The target is lipocalin 10, from Eutheria.

Target sequence: MKLELALAIALVLAVGSWTQEFFPKEAHALNWGKFSGFWYIIAIATDIQGFLPTKDKRKLGASVVKVHRMGQLRVVIAFSRSQRCQSWEVTLRKNKKKPVFRNTLKGVKAFHVLSTDYSYGLIYLRLGHAGISHKSLLLLNRQNVSSFLSLREFLDTSEILQLSKQAVILPKDASCAHTILP

Starting binder sequence: GIDYEKVAEELKEHTMSPEKLRELLKLMSEQRVLDMLMHVKNKVKDPEMKKLYIEIIREELERFEQ

Predicted structure:
């Protein structure tokens, strides 16, 4: 897995500067049923300016992922912004012509699961409208805890994506995350 | 037979270079550093590595006492 992840990320960087799209996790099919459900977002690296509040006002994020139907994911995400929990929902679609989950009307140019063992996950997002494109990397975990494996992979992947200076590990305050519990 | 790849992967799950650990700890809130302490106590089996990681973490916890 580690070599294959490194090769997949290297390929994304070589092609991504050119197309900004890539396939989800390697040749093994992702089991979306196992990936579905509630996730804490315990770390984020993003080049979106001003996305996170000041350090003392940050809270744990969360996401719910559901298979809506074949080729469609419903994703809910909650973060603390402006001292309030804000959430949004988007339905992501892919098909044979565009084999990457996206919703350009909602500004999601690409949604990729780079790595997962269904207890943690690394999610790469391309976000923006028209010619504007931002990179975001999310570290998802089923539990509100830290582990060497997931944090190491998050930081290493952030370095590869040139987001290491923007990497943030969120605090344990789950008050916002729990507003979207299923 | 013994699945050496699976054994090697499990060992890697619970190891980290001391330099990388220090980098991570500087990014963490106090509660996250305490989580990492519990992770080390519960998951790291090598006594020498466990002792090293715990010392690094205790040193970082001093930051929050200032």
């Amino acid at each position: 897995m580690k070599l294959e992840l490194a090769l997949a990320i290297a390929l994304v960087l070589a092609v991504g500067s050119w197309t900004q799209e890539f396939f989800p996790k390697e040749a093994h099919a992702l089991n979306w049923g196992k990936f579905s459900g509630f996730w804490y977002i315990i770390a984020i690296a993003t080049d979106i300016q001003g996305f996170l509040p000041t350090k003392d006002k940050r809270k744990l994020g969360a996401s719910v992922v559901k298979v809506h139907r074949m080729g469609q994911l419903r994703v809910v995400i909650a973060f603390s912004r402006s001292q309030r929990c804000q959430s949004w929902e988007v339905t992501l679609r892919k098909n044979k012509k565009k084999p990457v989950f996206r919703n350009t009307l909602k500004g999601v140019k690409a949604f990729h699961v780079l790595s997962t063992d269904y207890s943690y996950g690394l999610i790469y997002l391309r976000l923006g409208h028209a010619g504007i494109s931002h990179k975001s990397l999310l570290l998802l975990n089923r539990q509100n805890v830290s582990s060497f494996l997931s944090l190491r992979e998050f930081l290493d992947t952030s370095e590869i994506l040139q987001l290491s200076k923007q990497a943030v590990i969120l605090p344990k305050d789950a008050s916002c995350a729990h507003t979207i519990l299923p | 037979g013994i699945d050496y790849e699976k054994v090697a992967e499990e060992l890697k799950e619970h190891t980290m270079s001391p330099e990388k650990l220090r980098e991570l700890l500087k990014l963490m809130s106090e509660q996250r550093v305490l989580d990492m302490l519990m992770h080390v106590k519960n998951k790291v089996k090598d006594p020498e590595m466990k002792k090293l990681y715990i010392e690094i973490i205790r040193e970082e916890l001093e930051r929050f006492e200032q």

Every structure and binding effect described here is a computational prediction, not a measurement.

## Candidate 1: position 9

Modeling suggests that, upon swapping E to S at position 9, the binder loses affinity for the target. Binder E9 sits in the first helix and has no steady contact with the target, yet with serine there the complex cannot be placed reliably. The contacts don't explain this, though serine is a poorer helix former than glutamate and may unsettle the fold.

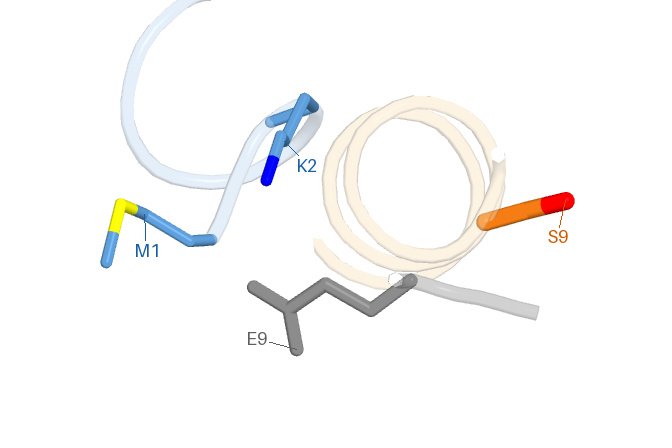
E to S at binder position 9, overlaid on the earlier pose near target M1 and K2, with the old side chain gray, the new one orange and target residues blue. These views use one predicted model apiece and draw its polar contacts as dashes; only those that persist from model to model count as bonds in the text.

## Candidate 2: position 13

Honestly, the mutant with E to A at position 13 looks like a step backward in predicted binding. Binder E13, in the loop after the first helix, makes no consistent contact at this stage, and the alanine version has no well-defined binding mode. Again there is no lost contact to blame.

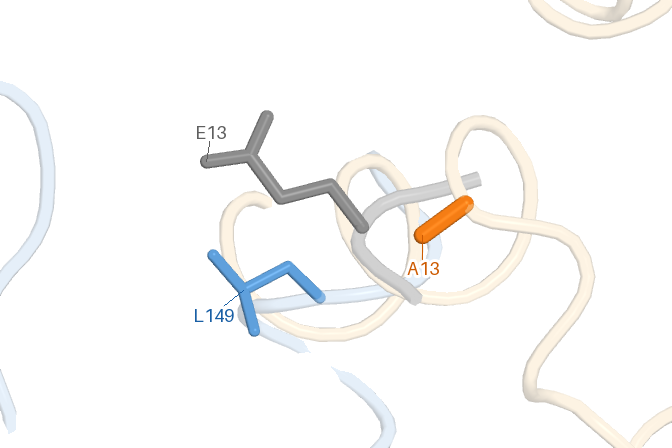
E to A at binder position 13, overlaid on the earlier pose near target L149.

## Candidate 3: position 16

Versus the best design so far, the variant with M to P at position 16 is probably the weaker binder in the model. Binder M16 reaches from the same loop to rest against target F148, whereas the proline variant finds no convincing position on the target. Proline has little of methionine's reach and also restricts the backbone, so it may spoil both the hydrophobic contact and the shape of the loop.

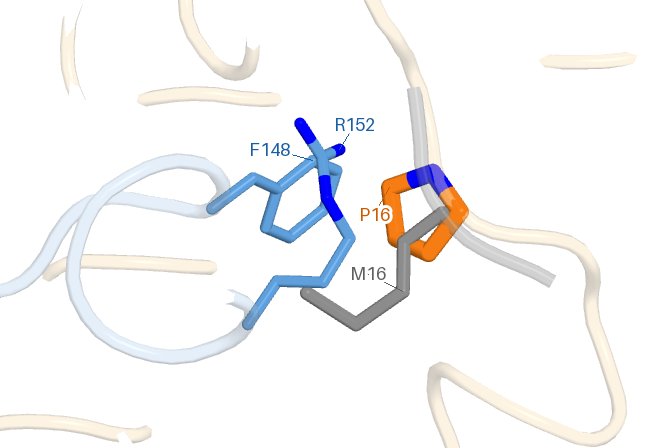
M to P at binder position 16, overlaid on the earlier pose with target F148 and R152.

## Candidate 4: positions 29 and 36

When S to D at position 29 and M to Q at position 36 are introduced together, predicted binding improves. Binder S29, in the loop between the second and third helices, lies against target P171. Aspartate keeps that contact and adds a hydrogen bond to the backbone of target K172, although it brings a negative charge near target D173. In the third helix, binder Q36 touches target F148 just as the methionine does.

The new hydrogen bond is a tempting explanation, but neither swap is tested alone. Both are carried forward.

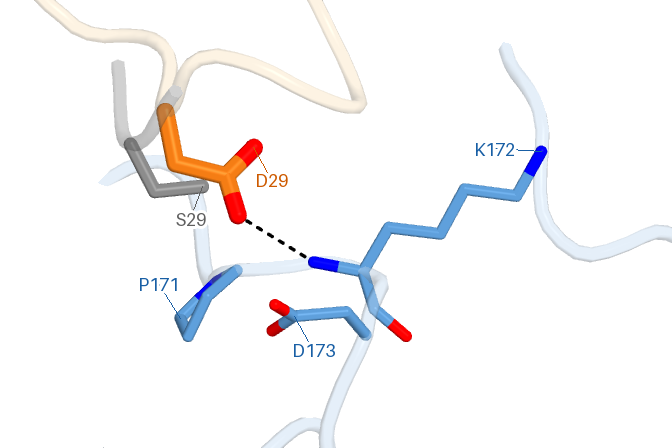
S to D at binder position 29, with target P171, K172 and D173.

## Candidate 5: position 15

With T to Y at position 15, the modeled binder gains affinity for the target. In the best design so far, binder T15 only grazes target R152, while Y15 hydrogen-bonds to it through the binder's main chain. That bond needs no aromatic ring, and threonine makes it in the starting design, so any help from tyrosine is probably indirect, perhaps through how the loop sits. Y15 is kept.

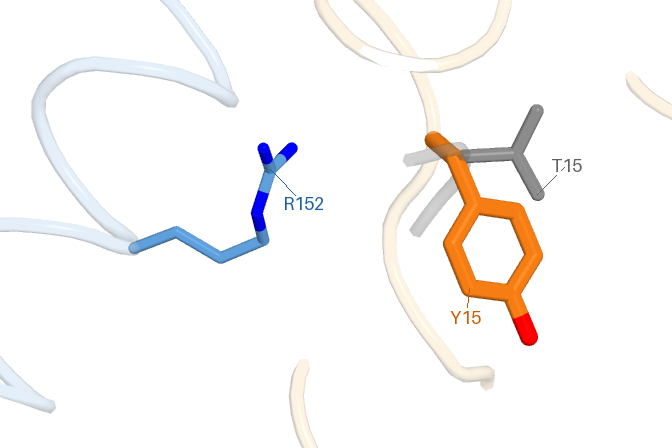
T to Y at binder position 15, with target R152.

## Candidate 6: positions 21 and 35

The mutant with L to M at position 21 and D to N at position 35 looks like a big step backward in predicted binding. Binder L21, in the second helix, presses on target F148. Binder D35, in the third, touches target V145 and K172 and forms a salt bridge with that lysine. The double mutant has no dependable docked arrangement.

Asparagine keeps aspartate's size but drops the charge a salt bridge needs, and methionine is more flexible than leucine. Either change could be responsible, or both.

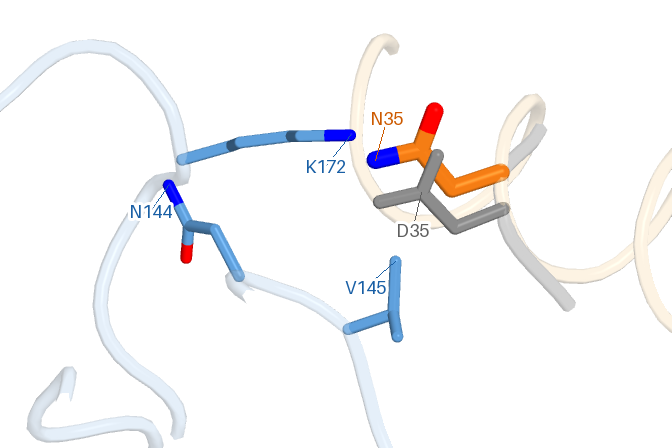
D to N at binder position 35, overlaid on the earlier pose with target N144, V145 and K172.

## Candidate 7: position 27

Against the best design so far, the variant with L to T at position 27 is predicted to be much the weaker binder. Binder L27, at the end of the second helix, covers I169 on a target strand. With threonine, the model no longer settles on a complex. A shorter, partly polar side chain is a poor partner for isoleucine, and its beta branch is less comfortable in a helix. The size of the loss suggests that this small hydrophobic contact matters a good deal.

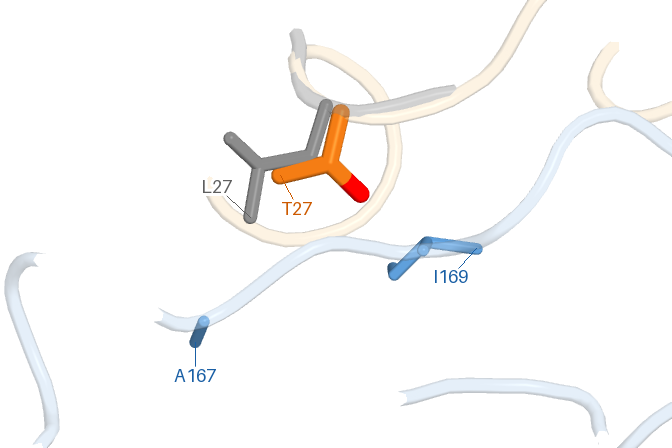
L to T at binder position 27, overlaid on the earlier pose with target A167 and I169.

## Candidate 8: position 40

When V to F at position 40 goes into the best design so far, computed binding declines. Both side chains reach target F148 from the binder's third helix, but with phenylalanine, binder Y53 loses its own contact with that ring. The hydrogen bond from binder D29 to the backbone of target K172 also goes. My reading is that the space around target F148 is already well filled, and the extra bulk pushes a neighbor aside and shifts the binder.

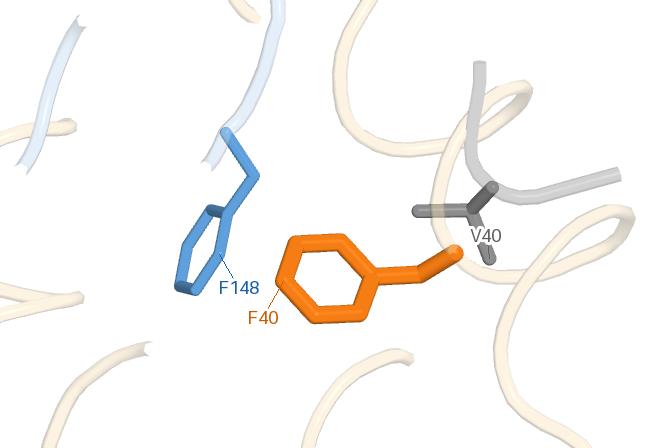
V to F at binder position 40, with target F148.

## Candidate 9: position 21

Modeling suggests that swapping L to Y at position 21 costs the binder affinity. The tyrosine still lies against target F148, as the leucine does, so the contacts alone don't account for the drop. A larger, rigid ring with a hydroxyl may simply fit less well. As at binder position 40, offering the target's phenylalanine an aromatic partner brings no automatic benefit.

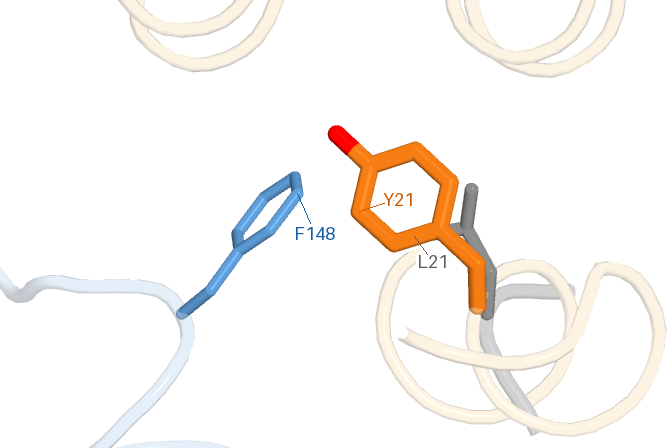
L to Y at binder position 21 with target F148, the old binder overlaid on the new pose.

## Candidate 10: positions 27 and 40

Honestly, pairing L to A at position 27 with V to I at position 40 looks like a major setback for predicted binding. The original residues contact target I169 and F148 respectively, and the mutant cannot be docked with any confidence. Alanine removes most of the side chain that covers target I169, which fits the result with threonine. But isoleucine also adds bulk beside target F148, so the loss cannot be assigned to one swap.

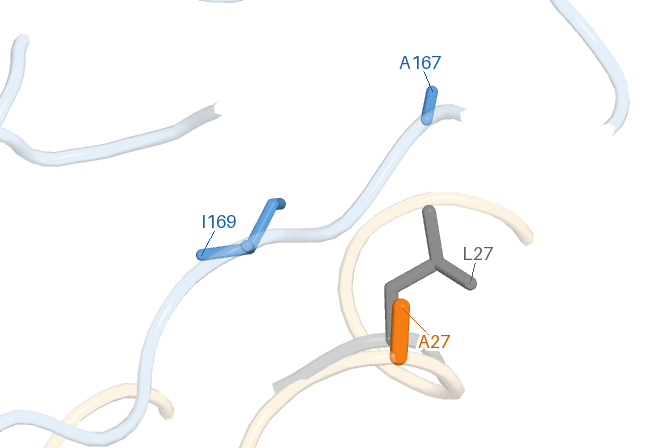
L to A at binder position 27, overlaid on the earlier pose with target A167 and I169.

## Candidate 11: position 39

Compared with the best design so far, the variant with H to Y at position 39 is probably the stronger binder, going by the model. Binder H39, in the third helix, lies across target S147 and F148. Tyrosine keeps both contacts and hydrogen-bonds to the backbone of target F148, a bond histidine makes in the starting design but has since lost. Elsewhere, binder M28 gains contact with target L151, and binder R32 gains a hydrogen bond to the backbone of target P171.

The larger polar ring seems to suit this stretch of target loop and may seat the whole binder better. Y39 is carried forward.

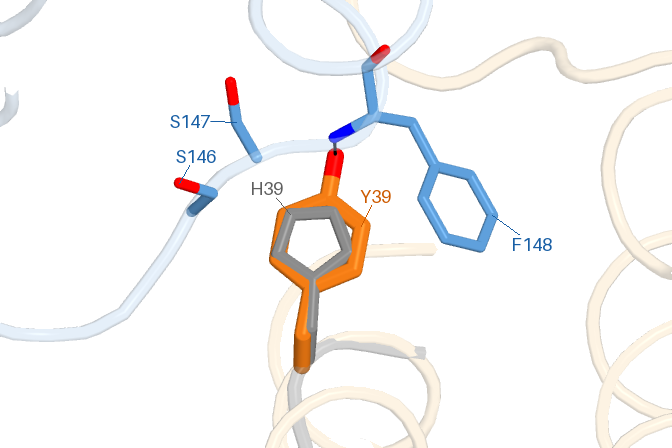
H to Y at binder position 39 with target S146, S147 and F148, the old binder overlaid on the new pose.

## Candidate 12: positions 20 and 21

When K to N at position 20 and L to Y at position 21 are introduced, predicted binding falls sharply. Binder K20 does two jobs from the second helix, leaning on target L155 and forming a salt bridge with target D156, while binder L21 meets target F148. No credible complex emerges for the variant.

Asparagine has neither lysine's long carbon chain nor its charge. The tyrosine swap alone gives a smaller loss in candidate 9, so removing the lysine probably adds to the damage, though that comparison is on an earlier background.

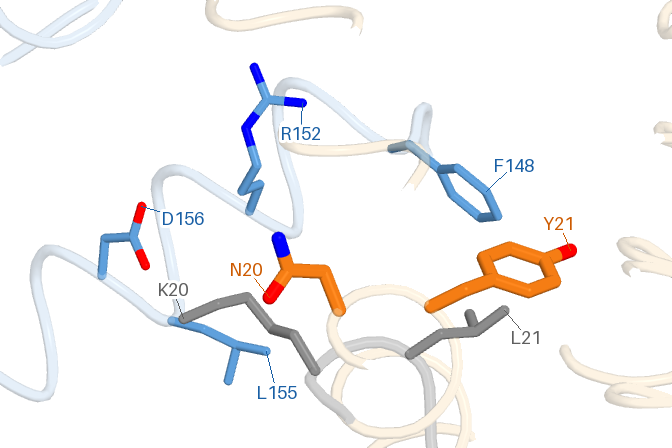
K to N at binder position 20 and L to Y at position 21, overlaid on the earlier pose with target F148, R152, L155 and D156.

## Candidate 13: position 55

Upon swapping E to K at position 55, the binder is predicted to retain about the same affinity. This site in the fourth helix has no steady target contact with either residue, so the reversed charge has no obvious partner. Elsewhere, binder L11 picks up target I9 while binder K20 slips off target L155, with no apparent net effect. The swap is not kept.

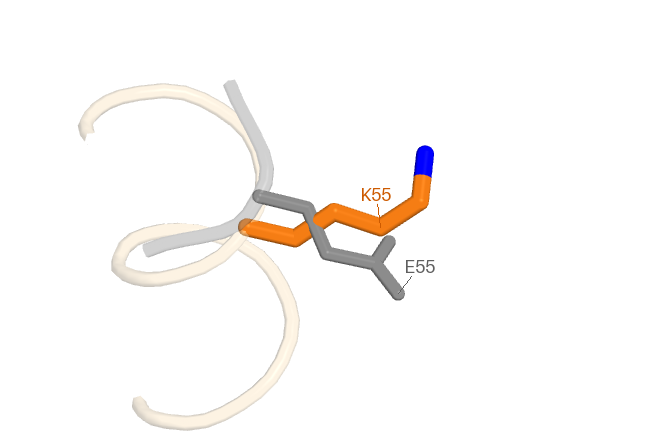
E to K at binder position 55, with no target residue close enough to draw.

## Candidate 14: position 15

The reversion of Y to T at position 15 looks like a wash in predicted binding. Threonine makes the same main-chain hydrogen bond to target R152. Binder E13 gains contact with target L149, and binder E23 meets target L155 but also comes close to the like charge of target E159.

This tempers candidate 5: on the present background, the tyrosine ring appears dispensable. With nothing gained by reverting, Y15 stays.

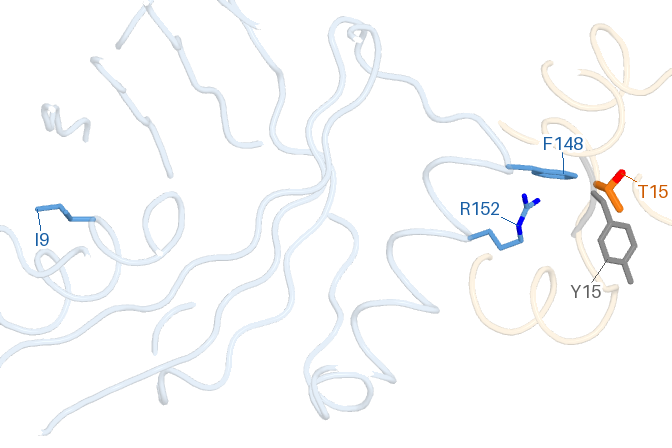
Y to T at binder position 15, with target I9, F148 and R152.

## Candidate 15: position 39

Versus the best design so far, the variant with Y to V at position 39 is expected to bind more weakly. Valine only brushes target V145 and S146, giving up tyrosine's contacts with target S147 and F148 and its hydrogen bond. Binder K20 gains a salt bridge to target E159, but binder E23 also approaches that acid. Taken with the histidine result, this suggests the position needs both reach and a polar group.

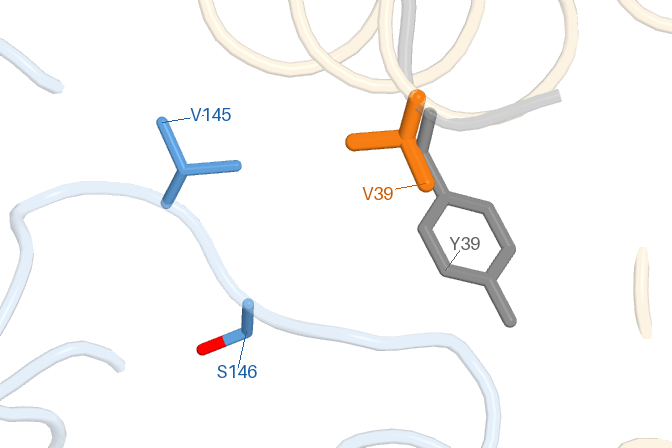
Y to V at binder position 39 with target V145 and S146, the old binder overlaid on the new pose.

## Candidate 16: positions 13 and 23

When E to D at position 13 and E to K at position 23 are introduced, modeled binding improves. By now binder E13 shares a backbone-to-backbone hydrogen bond with target L149. Aspartate keeps it and also nestles against that leucine. Binder E23, in the second helix, has no steady contact, whereas K23 lies along target L155 and forms a salt bridge with target E159.

The lysine makes chemical sense, since it turns a repulsion seen in several earlier models into an attraction. Still, the swaps arrive together and their contributions cannot be separated. Both are kept.

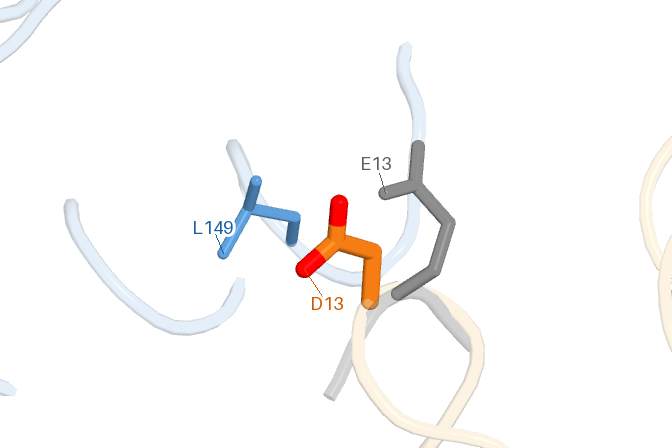
E to D at binder position 13, with target L149.

## The final design

Candidate 16 is the best overall, and is predicted to bind far better than the starting design, with a confidently modeled interface. It carries D13, Y15, K23, D29, Q36 and Y39. In this complex, binder Q36 hydrogen-bonds to the backbone of target S146, and binder D29 still touches target P171 but lacks its earlier hydrogen bond.

Final binder sequence: GIDYEKVAEELKDHYMSPEKLRKLLKLMDEQRVLDQLMYVKNKVKDPEMKKLYIEIIREELERFEQ

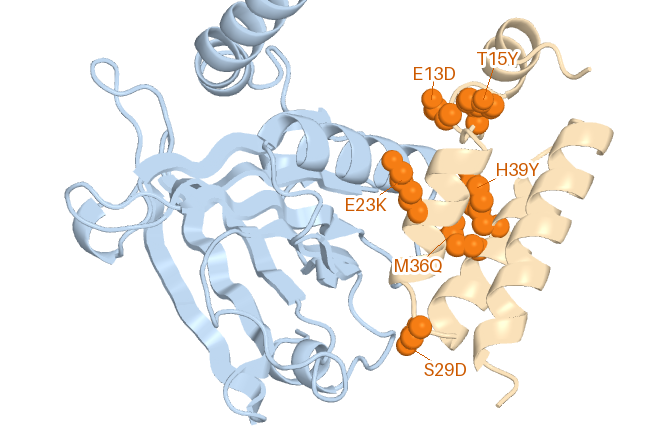
The final complex, with the target pale blue, the binder pale orange and side chains that differ from the start shown as orange spheres.

## What this target wants

The predictions favor a close fit around target F148, supplied by binder M16, L21, Y39, V40 and Y53. Tyrosine is the best of the residues tried at binder position 39, while 21 and 40 do better with leucine and valine than with aromatic rings. The hydrophobic surface continues through binder L24, L27 and M28 onto target L151, L155 and I169, and position 27 appears to need a full-sized nonpolar side chain.

Around that patch, the favored design matches the target's charges. Lysines at binder positions 20 and 23 lie on target L155 and pair with target D156 and E159, and binder D35 pairs with target K172. Binder R32, never varied, hydrogen-bonds to target N144 and L170. The binder loop from 12 to 15 holds target L149 and R152 largely through its main chain, and either threonine or tyrosine serves at 15.

The models argue against proline at binder position 16, short side chains at 27 or 39, and aromatic bulk at 21 or 40. Less firmly, since those swaps come in pairs, they discourage removing the charge at 20 or 35 or leaving an acid facing target E159. Even residues without steady contacts deserve care, as serine at binder position 9 and alanine at 13 both weaken predicted binding.